The target is an HPt domain-containing protein.

Target sequence: MVKWQREKLLQELEPEELNELLEIFYLSSKQLTEEIEKALSSGEIDTVREKAHSLKGACATIFLEEAHVLAFNLEKAVSLAEAQNLFKKLKKELKAFWQMLEKRSKDNDK

Starting nanobody, numbered sequentially along its chain: QVQLQESGGGLVQPGGSLRLSCAASGTTSAFNVAGWYRQAPGKERELVASIWNGGYANYAESVEGRFTISRDNVKNTLYLQMNSLKPEDTAMYYCRDFIRGSWGQGTQVTVSS

This is the structural model for those sequences.
Amino acid sequence: MVKWQREKLLQELEPEELNELLEIFYLSSKQLTEEIEKALSSGEIDTVREKAHSLKGACATIFLEEAHVLAFNLEKAVSLAEAQNLFKKLKKELKAFWQMLEKRSKDNDK
Amino acid sequence: QVQLQESGGGLVQPGGSLRLSCAASGTTSAFNVAGWYRQAPGKERELVASIWNGGYANYAESVEGRFTISRDNVKNTLYLQMNSLKPEDTAMYYCRDFIRGSWGQGTQVTVSS
Repeated sequence: MVKWQREKLLQELEPEELNELLEIFYLSSKQLTEEIEKALSSGEIDTVREKAHSLKGACATIFLEEAHVLAFNLEKAVSLAEAQNLFKKLKKELKAFWQMLEKRSKDNDK
Repeated sequence: QVQLQESGGGLVQPGGSLRLSCAASGTTSAFNVAGWYRQAPGKERELVASIWNGGYANYAESVEGRFTISRDNVKNTLYLQMNSLKPEDTAMYYCRDFIRGSWGQGTQVTVSS
């Protein structure tokens, strides 16, 4: 189960406002993950670090703690091999969260 | 409570440019994730652009390549640079802070020959 501190967001946001924020996160994190994957396959470590920095900020903003830590470590990776390993873990964590968001969207589809 | 105020709208010819600003007050830390919406008469409000604190931005397909969202952390201000404006860009434009749930009052953009 993904560790997510959603209650911290509900201190400021109504549930519908939270849904809007999560939609933005879903789109952005999917796109950032694709960009990181492409950069890894072409050995562009500086691009990986730049995109990991962006993903770190988004994860921190929504209090997605494990993905935040993994994105931070990916930003700090010193080799392509380390970056590839960290990205595999980060992608797995994000996929679990995306599945939760997709199920949530189906439940709200009325 | 965060207060948002848009400015920079106006009348412009097709192909022209405008830069919208959204100033935040009542906080020193706004726009961790923020966006611009627009609403044309008789239409629903639509998200045009969004930006995260780290600078990563997303755009609606209809404006990609023409609009640029940005923010200035020192001035606590969100921007929308709009280039190559078209009549279909005519709308009331609103800024939003998605963490604080705040909306601005809007600024009118009219693109007409």

All structures and binding effects here are computed predictions, not experimental measurements.

Q: What happens with Y56R/I99V, which changes the binder's CDR2 and CDR3 loops together?

A: Predicted affinity decreases sharply. In the starting nanobody, Y56 lies against target S28, Q31, L32, E35 and S54 and hydrogen-bonds to Q31 and E35, while binder I99 rests on target T61. The new design cannot be placed reliably, and neither swap can be blamed alone. The starting nanobody remains the template, the best design so far, on which new swaps are made.

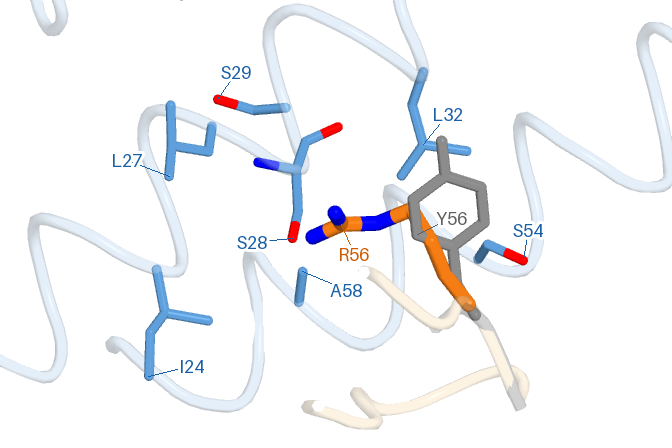
Y56R overlaid on the template's pose, with the old side chain gray, the new one orange and target residues, including S28, L32 and S54, blue. These views use one predicted model apiece and draw its polar contacts as dashes; only those that persist from model to model count as bonds in the text.

Q: How does Y56N fare?

A: It is a poorer predicted binder. Asparagine hydrogen-bonds to target S28 and touches L32, but lacks tyrosine's bonds to Q31 and E35, probably because it is too short. Binder W52 also loses its hydrogen bond to target S28.

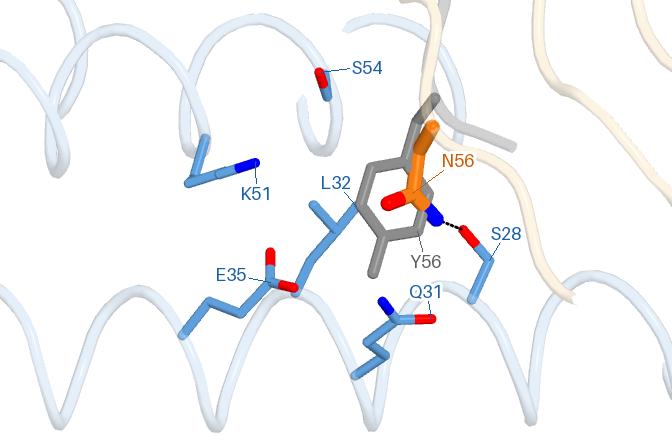
Y56N beside target S28, Q31, L32 and E35.

Q: What about the longer amide of Y56Q?

A: Predicted affinity decreases. Of tyrosine's target partners, glutamine keeps only L32. The backbone of binder G54 gains a hydrogen bond to target S54, but this apparently cannot make up for the missing ring and hydroxyl.

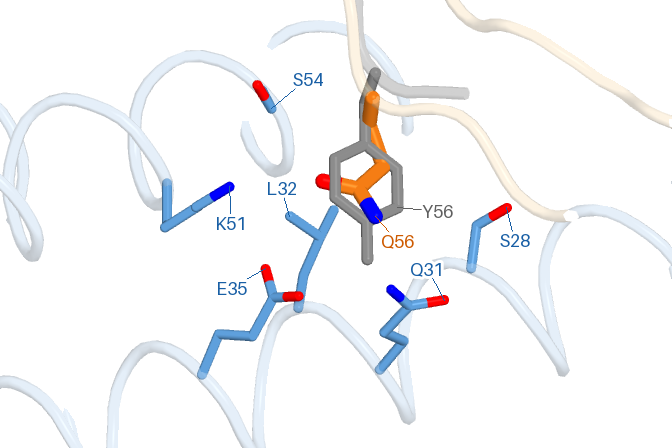
Y56Q with target Q31, L32, E35 and S54.

Q: What does S50D do in CDR2?

A: Predicted affinity is about unchanged, and the swap is not kept. Serine only grazes target I24, and aspartate just brushes I24 and S28, so the new charge seems to find no partner. Binder N58 loses its hydrogen bond to target Q31 at no clear net cost.

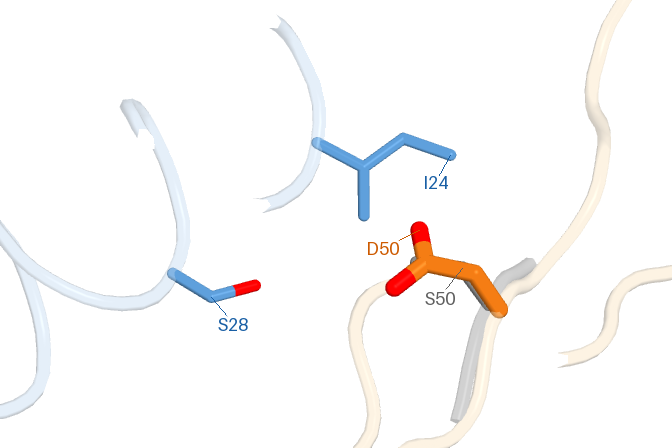
S50D near target I24 and S28.

Q: What comes of A30P in CDR1?

A: This design is a better predicted binder and becomes the template. Neither alanine nor proline makes lasting contact with the target, although binder I99 now meets target L21. Proline restricts the backbone and may settle the loop into a useful shape, but the contacts do not establish a cause.

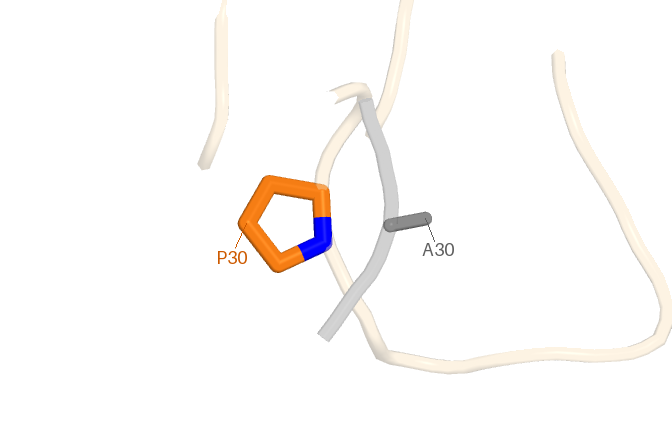
A30P, with no target residue close enough to draw.

Q: How does this template respond to Y56L?

A: Predicted affinity decreases steeply. Leucine still sits against target S28 and L32, but its side chain cannot hydrogen-bond to Q31 or E35. Elsewhere, binder I99 picks up target T61 and binder F98 loses target E20. Hydrophobic bulk alone seems insufficient for this partly polar stretch of helix.

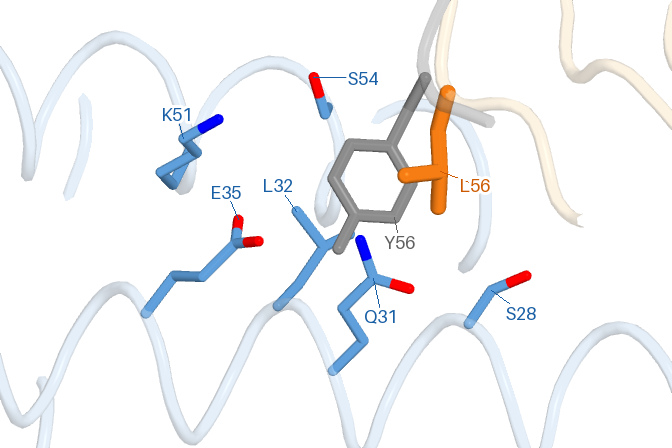
Y56L alongside target S28, Q31, L32 and E35.

Q: What if Y56H/I99Y puts a new ring in each of CDR2 and CDR3?

A: The result is a much poorer predicted binder. Histidine keeps target S28, L32 and the hydrogen bond to Q31, but misses E35 and S54. Binder position 99 trades target L21 for T61. New hydrogen bonds, from binder N32 to target T61 and binder Y37 to target E20, do not compensate.

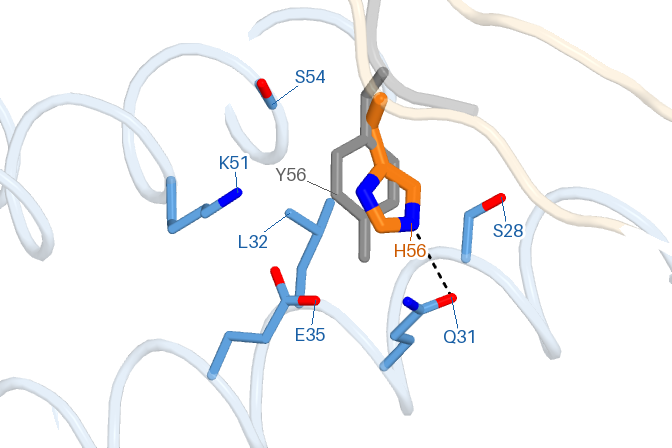
The Y56H swap of Y56H/I99Y, with target S28, Q31, L32 and E35.

Q: What is the effect of S50D/Y56S, both in CDR2?

A: Predicted affinity decreases greatly. In the template, S50 touches target I24 and binder Y56 bonds to target Q31 and E35, but the new design has no dependable placement. Since S50D was roughly neutral on the earlier template, losing tyrosine is the likelier cause.

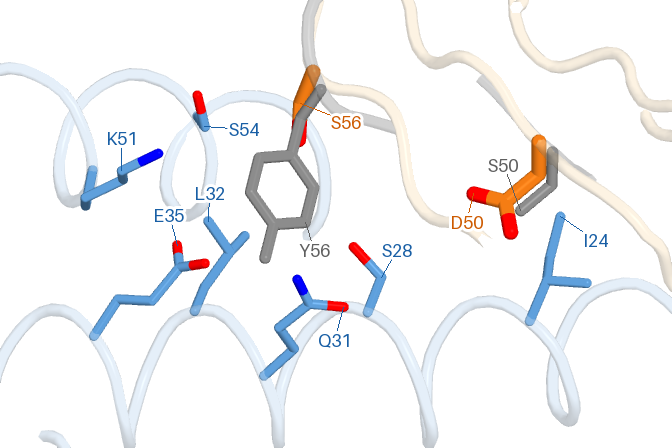
S50D/Y56S with target I24, S28, Q31, L32 and E35.

Q: How does Y56H do by itself?

A: It gives a poorer predicted binder. Histidine again holds target S28, Q31 and L32 without E35 or S54, while binder N32 and I99 gain contacts with target T61. The smaller ring appears to do only part of tyrosine's job. The loss is milder than with Y56H/I99Y, suggesting that I99Y adds harm in that pair.

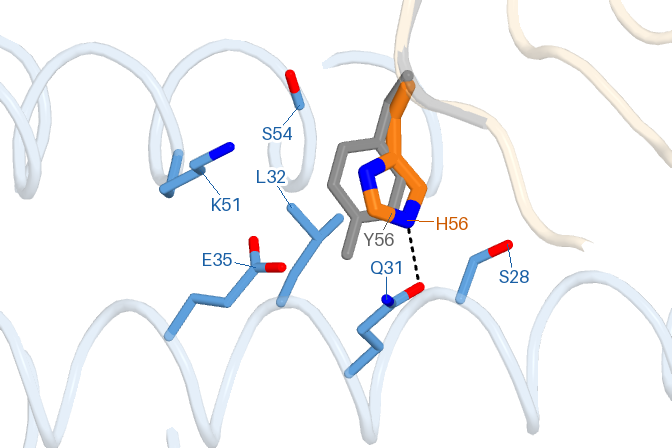
Y56H next to target S28, Q31, L32 and E35.

Q: And Y56S by itself?

A: Predicted affinity decreases by a wide margin. Serine only skims target S28 and L32, and the bonds to Q31 and E35 disappear. A hydroxyl seems of little use here without a ring to carry it outward and cover the helix.

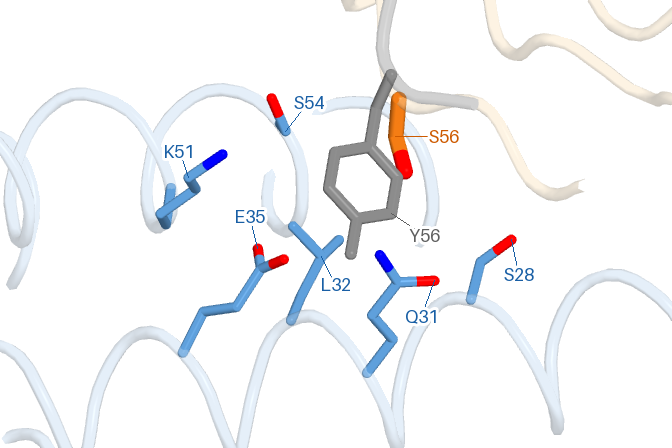
Y56S facing target S28, Q31, L32 and E35.

Q: What follows from N58L/R96P, in CDR2 and CDR3?

A: This is a far poorer predicted binder. Leucine exchanges asparagine's hydrogen bonds to target S28 and Q31 for packing against L27 and Q31, and proline removes arginine's salt bridge to target E20. Binder F31 gains target L9, L13 and L21, while the binder's framework L47 leaves target I24. The lost polar pairings are plausible causes, but the swaps' effects cannot be separated.

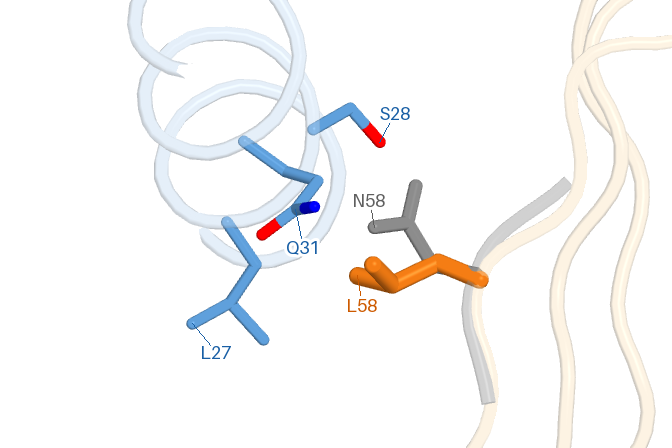
The N58L swap with target L27, S28 and Q31.

Q: What happens with N32L/G54D, in CDR1 and CDR2?

A: Predicted affinity increases, and both swaps join A30P in the template. Glycine had no stable contact, whereas binder D54 nestles against target S54 and hydrogen-bonds to it. Binder position 32 gives up a faint touch on target T61, which binder I99 now contacts. A carboxylate is a natural partner for a serine hydroxyl, though either swap could account for the gain.

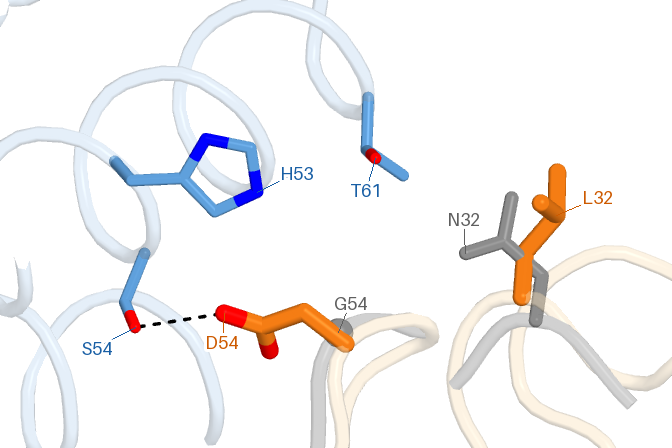
N32L/G54D with target H53, S54 and T61.

Q: How does A57L/R96H, in CDR2 and CDR3, compare?

A: It is a much poorer predicted binder, with no trustworthy pose. In the template, A57 only brushes target Q31, while binder R96 pairs with target E20. Histidine is shorter and mostly uncharged, so it may fail to keep that salt bridge, but the bulkier leucine could also contribute.

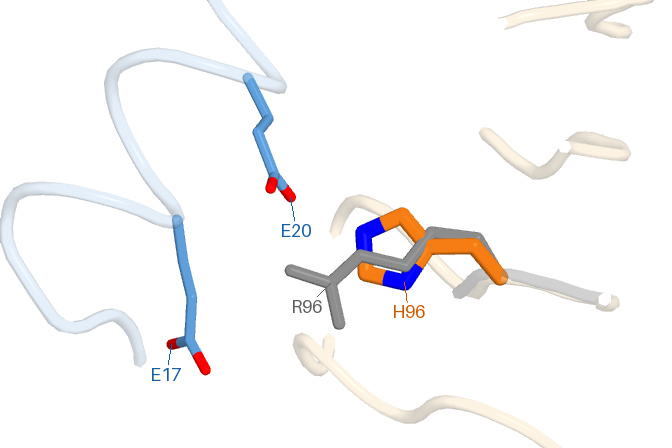
The R96H swap overlaid on the template's pose, near target E17 and E20.

Q: What does a positive charge do in Y56K?

A: Predicted affinity decreases sharply, and the binder's placement becomes uncertain. Lysine could in principle pair with target E35, but its flexible chain probably cannot replace a flat ring spread across target S28, Q31 and L32.

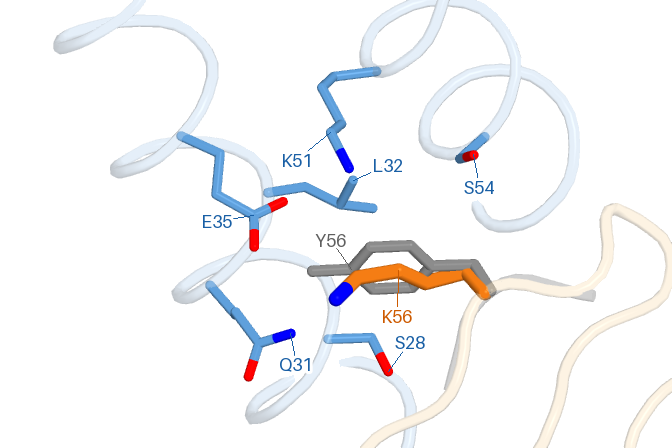
Y56K overlaid on the template's pose, with target S28, Q31, L32 and E35.

Q: How does Y56L fare with N32L/G54D in place?

A: It is again a far poorer predicted binder. Leucine retains only target L32. Binder N58 loses its packing against target S28 and its bond to Q31, and binder F98 loses target E20. An added salt bridge from binder R96 to target E17 does not rescue the design.

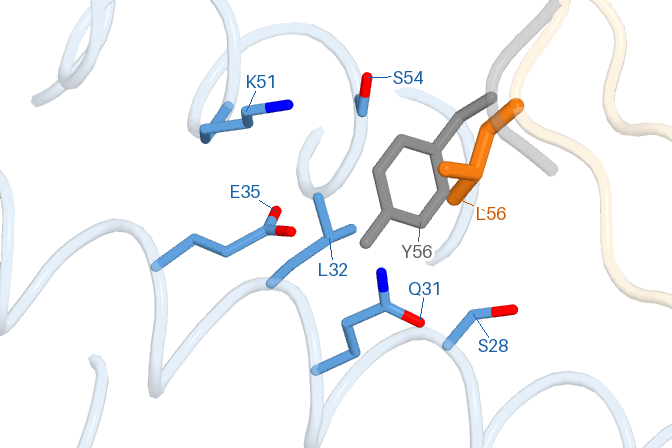
Y56L near target Q31, L32, E35 and S54.

Q: What about S29F/I99R, in CDR1 and CDR3?

A: Predicted affinity decreases. Binder position 29 has no persistent target contact before or after. Isoleucine at 99 leans on target L21 and T61, and arginine holds neither. Losing that nonpolar contact is the simplest explanation, although an indirect effect of S29F remains possible.

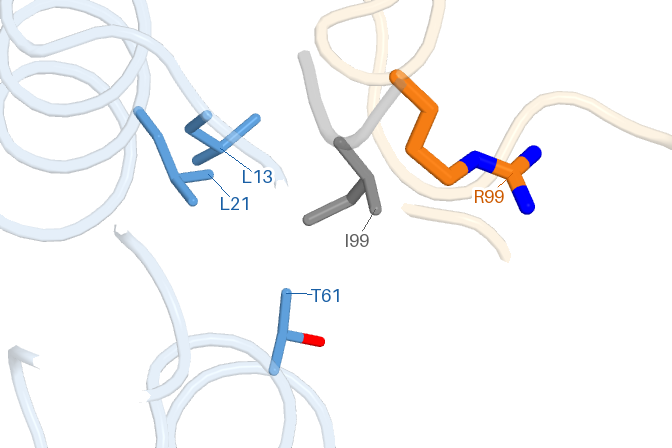
The I99R swap with target L13, L21 and T61.

Q: What comes of R96K in CDR3?

A: Predicted affinity holds about level, and the template keeps arginine. Lysine forms the same salt bridge to target E20, suggesting that positive charge matters more here than arginine's particular shape.

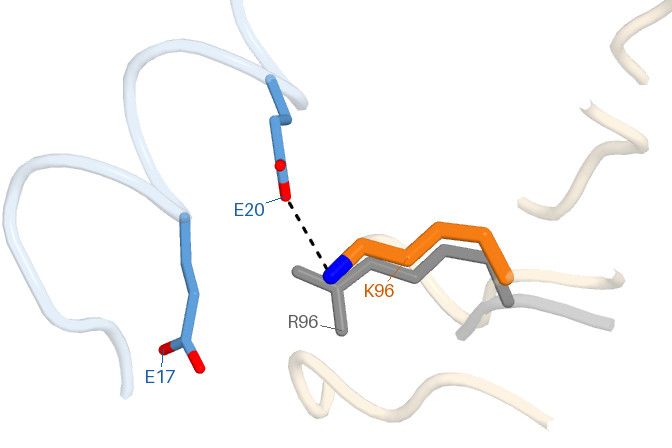
R96K beside target E17 and E20.

Q: What happens when D54K reverses a charge in CDR2?

A: The design is a much poorer predicted binder and finds no reliable pose. The swap removes the aspartate that bonds to target S54. Glycine was tolerated here, so lysine's length or charge probably does harm beyond the loss of that bond.

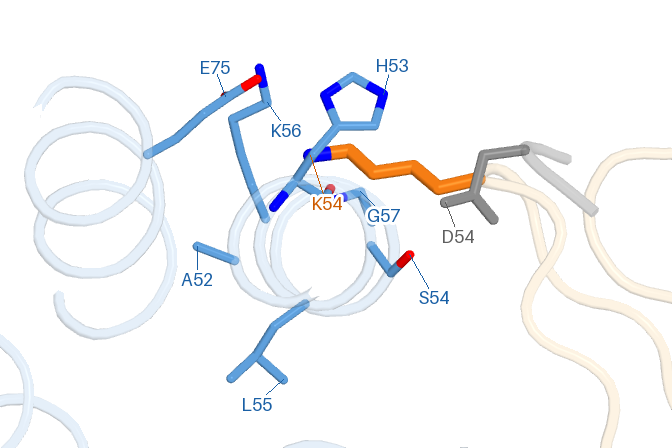
D54K overlaid on the template's pose, near target H53, S54 and K56.

Q: How does W52H, also in CDR2, turn out?

A: Predicted affinity decreases greatly, and no convincing placement emerges. Tryptophan covers target I24, F25, S28, A58 and T61 and hydrogen-bonds to S28. Histidine is likely too small and polar to fill this largely nonpolar patch.

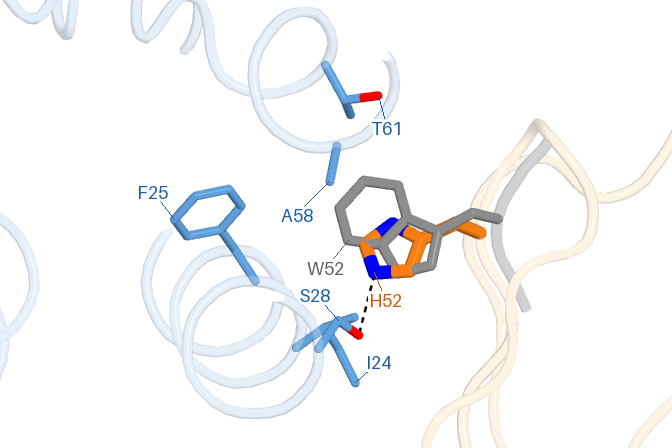
W52H among target I24, F25, S28, A58 and T61.

The best design overall carries A30P/N32L/G54D. It is a far better predicted binder than the starting nanobody, and its interface is modelled with confidence.

Final sequence: QVQLQESGGGLVQPGGSLRLSCAASGTTSPFLVAGWYRQAPGKERELVASIWNDGYANYAESVEGRFTISRDNVKNTLYLQMNSLKPEDTAMYYCRDFIRGSWGQGTQVTVSS

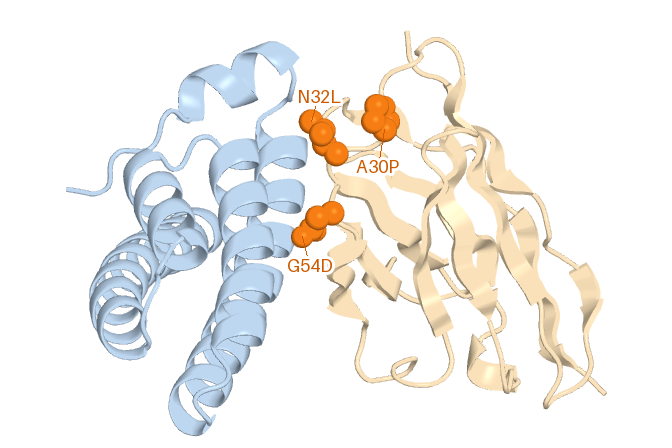
The final complex, with the target pale blue, the binder pale orange and the A30P/N32L/G54D side chains as orange spheres.

Against this target, the predictions favor a binder built around large aromatics in CDR2. W52 covers the patch around target I24, F25 and A58, while binder Y56 combines ring packing with hydrogen bonds to target Q31 and E35. Short polar side chains suit the positions nearby, with binder N58 bonding to target S28 and Q31, and binder D54 to target S54.

In CDR3, they favor arginine or lysine at 96 to pair with target E20, and nonpolar F98 and I99 over target L21, I24 and T61. Binder L47 and S50 also meet target I24. In CDR1, proline at 30 is favored without steady contact, as is leucine at 32 when paired with binder D54. The predictions argue against shrinking W52, placing lysine at 54, and replacing Y56 with a smaller, aliphatic or positively charged residue. Less certainly, because the evidence comes from paired swaps, they also disfavor removing the charge at 96 or putting arginine or tyrosine at 99.